Side-chain swaps in an antibody Fv against a Tubby C-terminal-like domain protein

The target was the Tubby C-terminal-like domain-containing protein from Rotaria: MTSAGIRRFQIEEHPTSLDQKFSIMDEDDNCLYTVKSTFFALGDKLTVMDSHGTELFKIRQQLKHIHLTFHIYNATSNDDNEDSKLASVKQVGFPLKHTLEIQSAYGDYSMKRNGGMTSSEYTLSKDDIQIAAIKRKCPAFAERYTVDIDERVHERDIPFILTLVITLWCAQRYRGQGSGS

The starting Fv, with its heavy chain (HC) and light chain (LC) each numbered sequentially, was: VH: EVQLQESGPSLVKPSQTLSLTCSVTGDSVTSSLSSWIRKFPGNKLEYMGYIDGDGDTYYHPSLKSRISITRDTSKNQYYLQLNSVTTEDTATYYCARRPVTYWGQGTSVTVSS VL: DIVLTQSPATLSVTPGDSVSLSCRASQSKFVIIHWYQQKSHESPRLLIKYDDILQSGIPSRFSGSGSGTDFTLSINSVETEDFGMYFCQQSYGFPVTFGGGTKLEIK

In silico complex, binder last:
């Protein structure tokens, strides 16, 4: 049995698309998930879908928080209400704000940038145990993430973990607080 | 190691407010979702709600009108307040975290005249 | 809310017997089942996550299976320490819901 089991995924941004703002592929280039966005350049309102178009998760920026905050909602209800909240994602880390802290129905996650503020590499941990490595690339004007997930992670957690990686992009593209509405 | 300890009255009269405390040691109260769960006579379990590290709350819809969950970060505690109790609120109350992975020992509360 | 129905409510067995406890969900979409044991005067203990993943420190005589709406906790060769309450639980969204429990008791 191999001791280095990894499941590799690619997340590709399509900057000129709303309906397929991101495509998420496995290592065989099968498209497993797509992400639609309400806005081309803002990460405040996104929906993650499976390959059949079934909505799985909704990402919504929360205003009026001290820290940049996103909520992840379960999309299986037909409403975007607080009763379907699965997670809160908060950007922290003085002074560079290089960490996302996640408190969720599934436990606690942390996503930290490895090295300085220009680093393209991140570590995702669950309950202080590393479960994934993320490498960010931005060829030309489109972002790409390579996500290596430990094979010991349960397969049913993978779509949620990939959604957490989308919030990394959202944290770079947030709605400013001054406008409110 | 993370430890959770419930405290509060074991007897509450109908129409009063039930107030319980969960003391957290080995971890910060703000680092994870902090839950309240109760077990009724007859062994039915009910998830009551949570408070997160930012103070945002979730409440079970059947309890929404009379439940409040709060915390005090300086004491590393979080609290349950359940208003207008009836005998149907008689249960063992548990605090739990992440959000149902770690459990306290439970505290038995009887609602009776 | 996702309703979890456990059966039987009570299961009387002799140590050494092999048993199966049933948990049925009111829907098949997005249902993932965790299993807990609660002995008298103790808090619940997680046995199985994600339908079939045995937790560290739990004896190998415990196993989980199932998919869709029907899930099973199996105990091969029940030991005297296994008597108590067993709950299934789901948390794909809030509220977290639990089954009504199965009491495993000595015959």

All structures and changes in binding described here came from prediction, not measurement.

The first mutant, HC G53S+D54E, altered CDR-H2, where the Gly53 backbone hydrogen-bonded to target Gln103 and Asp54 formed a salt bridge with target Lys90. It was predicted to bind far more weakly than the starting design, the initial reference. No reliable pose emerged. Serine may have crowded the close backbone approach, or the longer glutamate may have misplaced the charge.

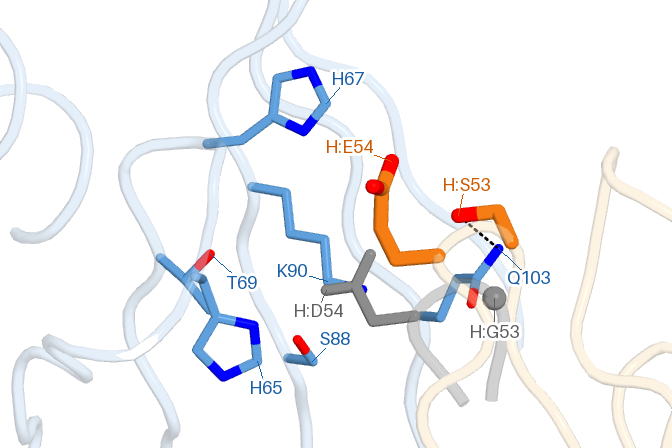
HC G53S+D54E near target His65, Lys90 and Gln103, with old side chains in gray, new ones in orange and target residues in blue. Only one of the repeated predictions is pictured each time, with dashes for its possible hydrogen bonds; a bond that most other predictions lack is treated as absent in the text.

LC V31I+Y50S changed a CDR-L1 valine that grazed target Arg156 and a CDR-L2 tyrosine that packed against target His154 and Asp157, hydrogen-bonding to the latter. The pair was predicted to be strongly deleterious, and its placement was uncertain. Serine keeps a hydroxyl but lacks the ring's reach and surface, a plausible cause, although the isoleucine may have contributed.

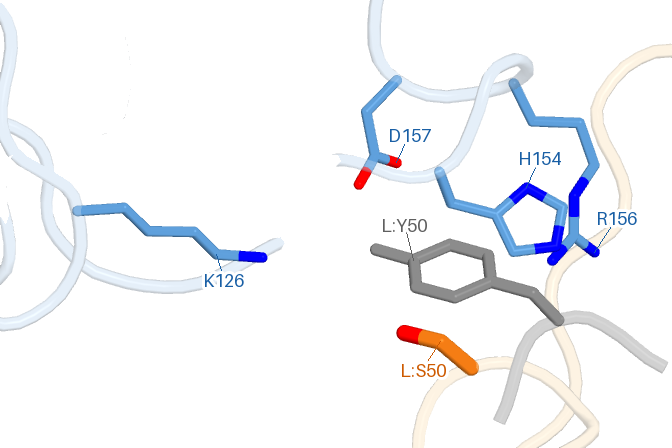
LC Y50S beside target His154, Arg156 and Asp157.

In CDR-H2, HC Y50H replaced a tyrosine that only brushed target Lys85. This mutant was predicted to bind more tightly and became the reference. The histidine made no lasting contact with the target, and the LC Tyr92 backbone lost its hydrogen bond to target Asn74, so the contacts did not explain the gain.

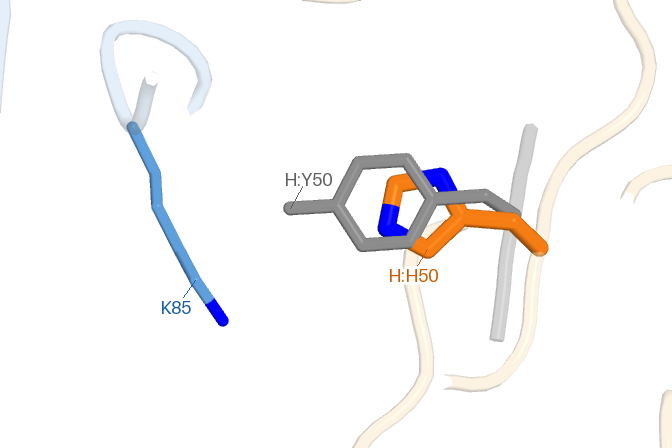
HC Y50H with target Lys85.

LC G93S added a side chain to a CDR-L3 glycine in faint contact with target Leu86. The result was a poorer predicted binder. Ser93 did pack against target Asn74, but glycine allows backbone angles that other residues disfavor, and losing that freedom may have cost more than the contact returned.

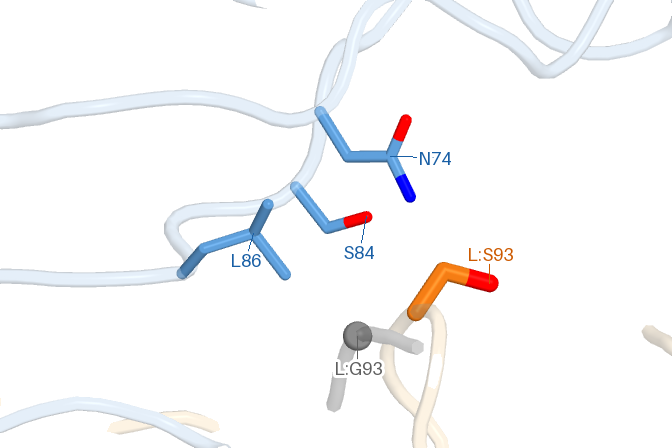
LC G93S among target Asn74, Ser84 and Leu86.

LC K29W+S91D involved two lightly engaged residues: Lys29 of CDR-L1 skimmed target Thr54, and Ser91 of CDR-L3 skimmed target Ala105 and Tyr106. The combination was predicted to be highly damaging. In a shifted pose, Trp29 packed on target His154 and Asp91 lay near the like-charged target Asp127. HC Leu33 gained contacts with target Gly107 and Asp108, while HC Ser32 lost its hydrogen bond to that aspartate and HC Arg98 its packing there. Charge repulsion and the bulky indole were both possible causes.

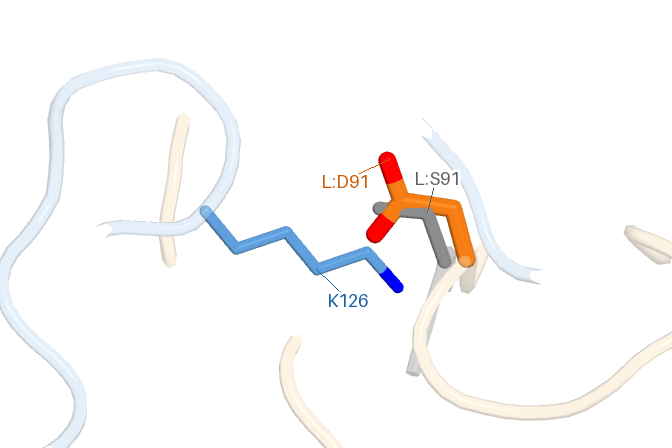
LC S91D with target Lys126, the old binder superposed on the new pose.

LC F30Y put a hydroxyl on a CDR-L1 ring that rested against target Leu56. The swap was predicted to be neutral, and the reference stayed as it was. Tyrosine kept the same packing, suggesting that the hydroxyl had room but nothing useful to do.

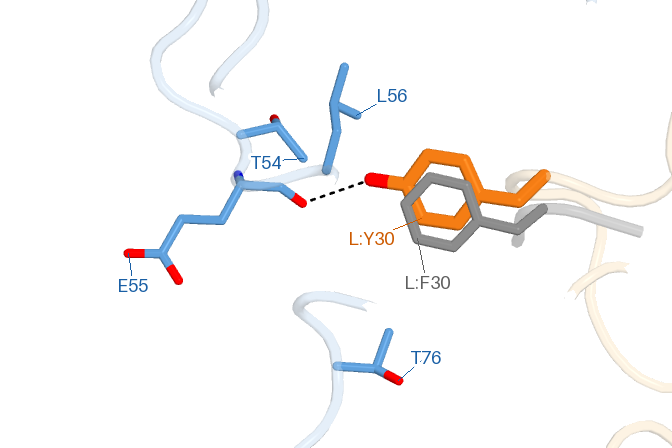
LC F30Y near target Thr54, Glu55, Leu56 and Thr76.

In HC S32W plus LC Y92K, the outgoing CDR-H1 serine hydrogen-bonded to target Asp108, and the outgoing CDR-L3 tyrosine packed on target Asn74. Binding was predicted to be much weaker, with no dependable model of the complex. Tryptophan could hardly reproduce a small hydroxyl's geometry, and lysine offered a flexible cation in place of a flat ring; either might have been responsible.

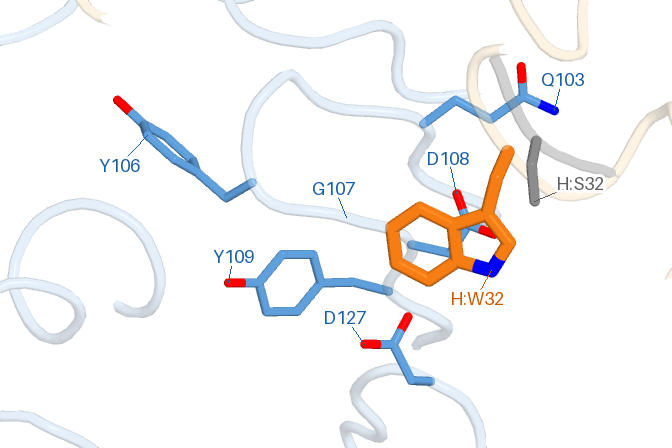
HC S32W near target Gln103, Asp108 and Asp127, with the mutant superposed on the reference pose.

LC Y50K exchanged only the tyrosine lying against target His154 and Asp157. It was a far poorer predicted binder and could not be placed with confidence. Although lysine might in principle pair with Asp157, charge apparently could not substitute for ring packing and a well-placed hydroxyl, and target Lys126 and Arg156 were nearby to oppose it.

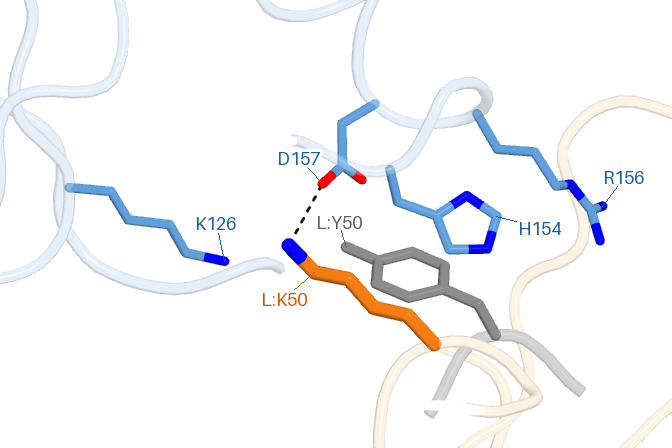
LC Y50K amid target Lys126, His154, Arg156 and Asp157.

HC S32G+G53S removed the hydroxyl that bonded to target Asp108 and added one where the backbone met target Gln103. Together the swaps were predicted to be severely deleterious, leaving the binding mode unresolved. Both mutants containing G53S had now fared badly, consistent with a need for glycine, but the loss of the Ser32 hydrogen bond was an equally reasonable explanation here.

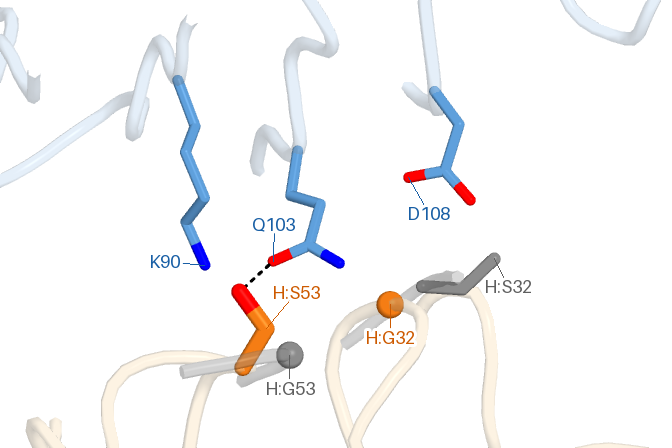
HC S32G+G53S with target Lys90, Gln103 and Asp108.

HC L33I plus LC F30L varied two hydrophobic residues, the CDR-H1 leucine on target Gln103 and the CDR-L1 phenylalanine on target Leu56. This mutant was predicted to be advantageous and was carried forward as the reference. Ile33 packed on target Gln103 and Ser104, while Leu30 moved onto target Phe57. Elsewhere, LC Lys49 no longer sat close to the like-charged target Lys126, though HC Tyr58 and LC Ile53 lost their packing on target Asp83 and His154, respectively. Better shape matching or reduced repulsion may have helped, but neither swap could be credited alone.

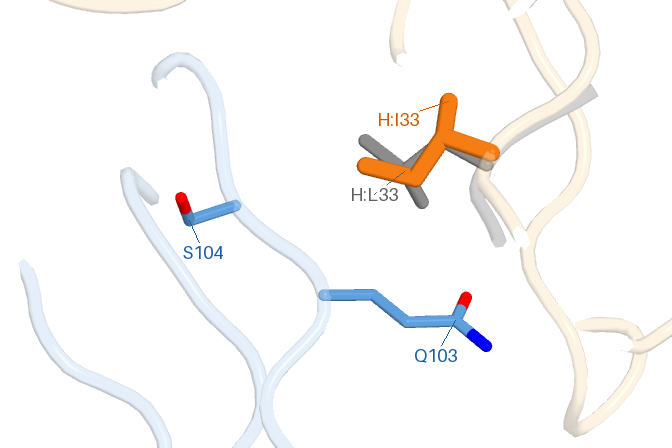
HC L33I against target Gln103 and Ser104.

HC S32P plus LC I32L changed the serine bonded to target Asp108 and a CDR-L1 isoleucine packed against target Arg156. The mutant was predicted to bind much more weakly, and no trustworthy pose was found. Proline donates no hydrogen bond and constrains the backbone, while leucine branches farther out than isoleucine and may have fitted the arginine less well.

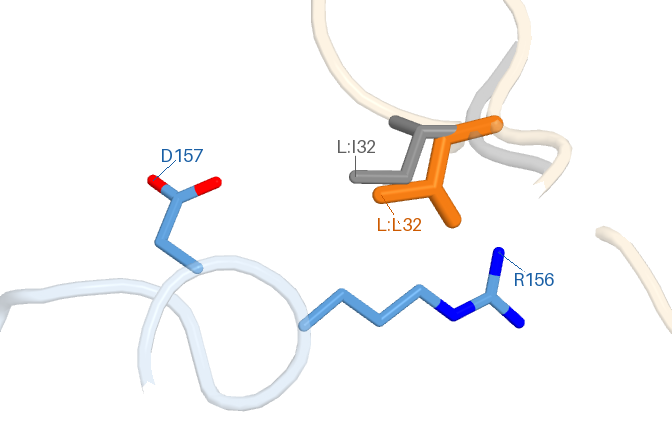
LC I32L near target Arg156 and Asp157, with the mutant overlaid on the reference pose.

HC H50Y plus LC I32V restored tyrosine in place of a histidine with no stable target contact and shortened the isoleucine on target Arg156. A better predicted binder resulted, and it became the reference. Tyr50 again just reached target Lys85, and Val32 kept the packing on Arg156. Valine retains isoleucine's β-branch with less bulk and may have fitted more comfortably. Since the opposite HC swap had earlier been favorable, valine was the likelier contributor, although it was never tested alone.

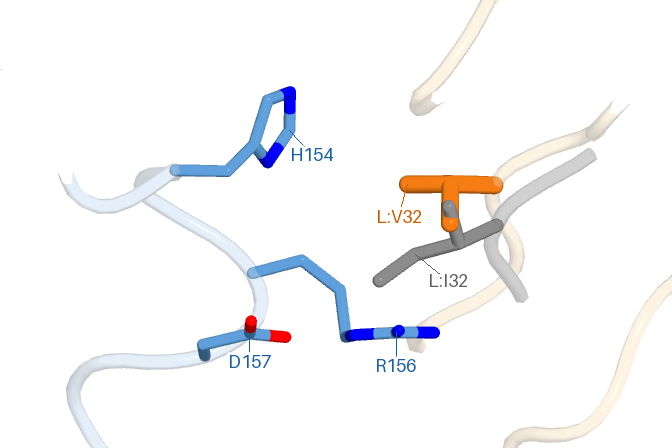
LC I32V beside target His154, Arg156 and Asp157.

HC R98L plus LC F94L affected both CDR3 loops. Arg98 packed against and formed salt bridges with target Asp108 and Asp127, and Phe94 lay on target Ala105. The pair was predicted to be very damaging, and the complex could not be modelled reliably. Leucine would leave the acidic pair without its counter-charge, probably a heavy cost, though the lost aromatic ring may also have mattered.

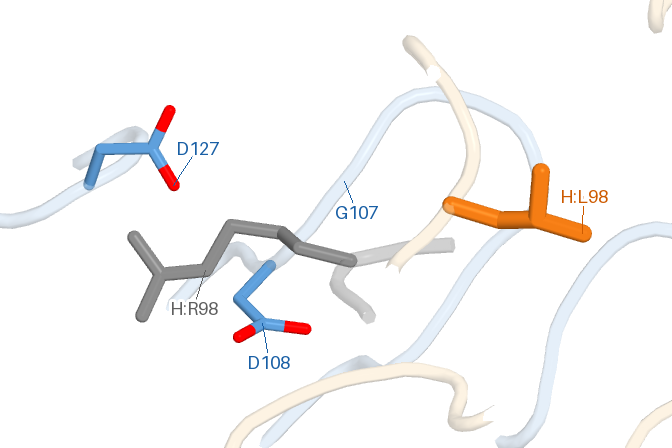
HC R98L with target Gly107, Asp108 and Asp127, the mutant superposed on the reference pose.

HC R98H plus LC F94L offered the same target aspartates a polar ring and again removed the phenylalanine from target Ala105. This mutant too was predicted to bind far more weakly, with an uncertain pose. Histidine is shorter than arginine and mostly uncharged at neutral pH, so it was unlikely to bridge the acids. Because both mutants carried F94L, the arginine's share of the loss remained unknown.

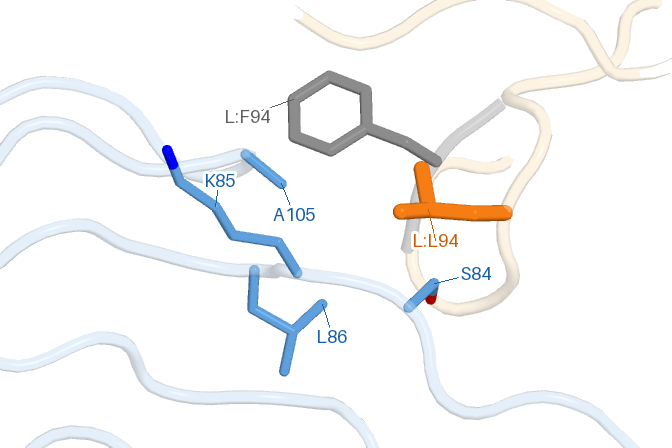
LC F94L near target Lys85, Leu86 and Ala105, with the mutant overlaid on the reference pose.

HC S32L plus LC V32E made the polar partner of target Asp108 hydrophobic and the hydrophobic partner of target Arg156 acidic. The effect was predicted to be strongly deleterious, and no convincing pose emerged. Leucine could not supply serine's hydrogen bond, and glutamate, despite its possible attraction to the arginine, may have been repelled by neighboring target Asp157.

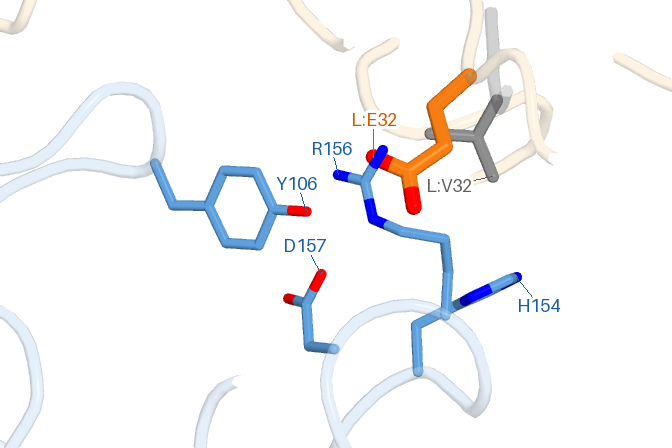
LC V32E among target Tyr106, His154, Arg156 and Asp157, with the mutant superposed on the reference pose.

LC Y50P substituted proline for the tyrosine that packed on target His154 and hydrogen-bonded to target Asp157. It proved a much poorer predicted binder. Proline only grazed His154, and the LC Leu30 backbone lost a hydrogen bond to target Arg156. LC Lys49 gained a salt bridge to target Asp127, and LC Asp51 bonded to target His154 and Arg156, but these apparently could not make up for the missing tyrosine.

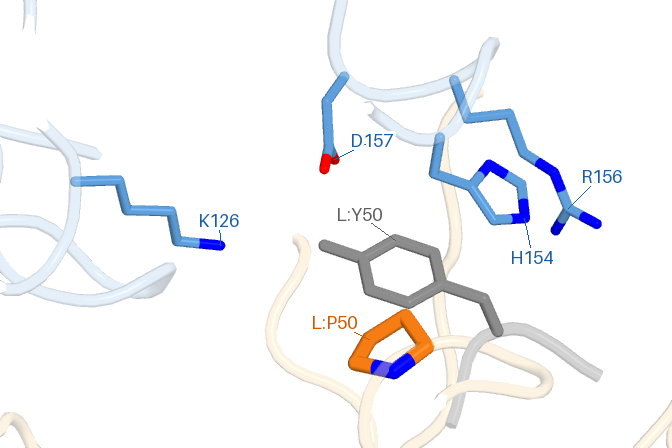
LC Y50P with target Lys126, His154, Arg156 and Asp157.

The best design overall carried HC L33I and LC F30L+I32V, with HC position 50 back at tyrosine. It had a confidently modelled interface and was predicted to bind far more tightly than the starting Fv. Its sequence was: VH: EVQLQESGPSLVKPSQTLSLTCSVTGDSVTSSISSWIRKFPGNKLEYMGYIDGDGDTYYHPSLKSRISITRDTSKNQYYLQLNSVTTEDTATYYCARRPVTYWGQGTSVTVSS VL: DIVLTQSPATLSVTPGDSVSLSCRASQSKLVVIHWYQQKSHESPRLLIKYDDILQSGIPSRFSGSGSGTDFTLSINSVETEDFGMYFCQQSYGFPVTFGGGTKLEIK

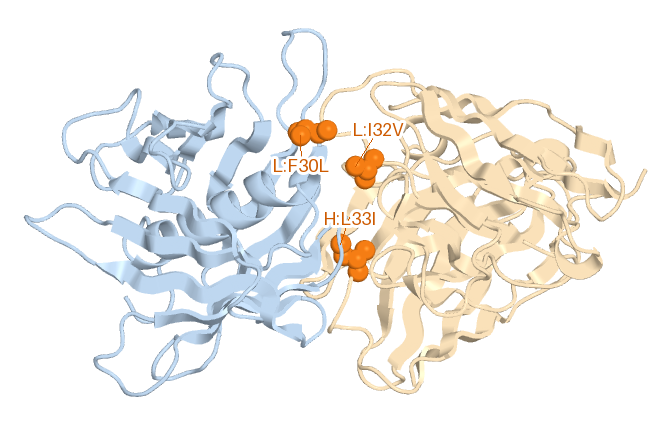
The whole final complex, with the target in pale blue, the binder in pale orange and side chains that differ from the start as orange spheres.

The predictions favored a binder that kept its polar anchors. On the HC, these were Arg98 bridging target Asp108 and Asp127, the small hydroxyl of Ser32 on target Asp108, Asp54 on target Lys90, and the backbones of Thr30, Ser31 and Gly53 on target Gln103. HC Asp52 and Asp56 also paired with target Lys85 in the final model. Every mutant that changed HC Ser32, Gly53, Asp54 or Arg98 fared badly, though always with a second swap present. The clearest single preference was for LC Tyr50 against target His154 and Asp157, where neither lysine nor proline would serve.

Around these anchors, the predictions favored compact aliphatic side chains: HC Ile33 on target Gln103 and Ser104, LC Val32 on target Arg156, and leucine at LC position 30. In CDR-L3 they favored keeping Gly93 and, less certainly, the rings of Tyr92, on target Phe57, Asn74, Leu86 and Tyr106, and Phe94, on target Ala105. The changes to avoid were those that removed an anchor's hydrogen bond or charge, enlarged a loop glycine, or brought an acid near the target's aspartates.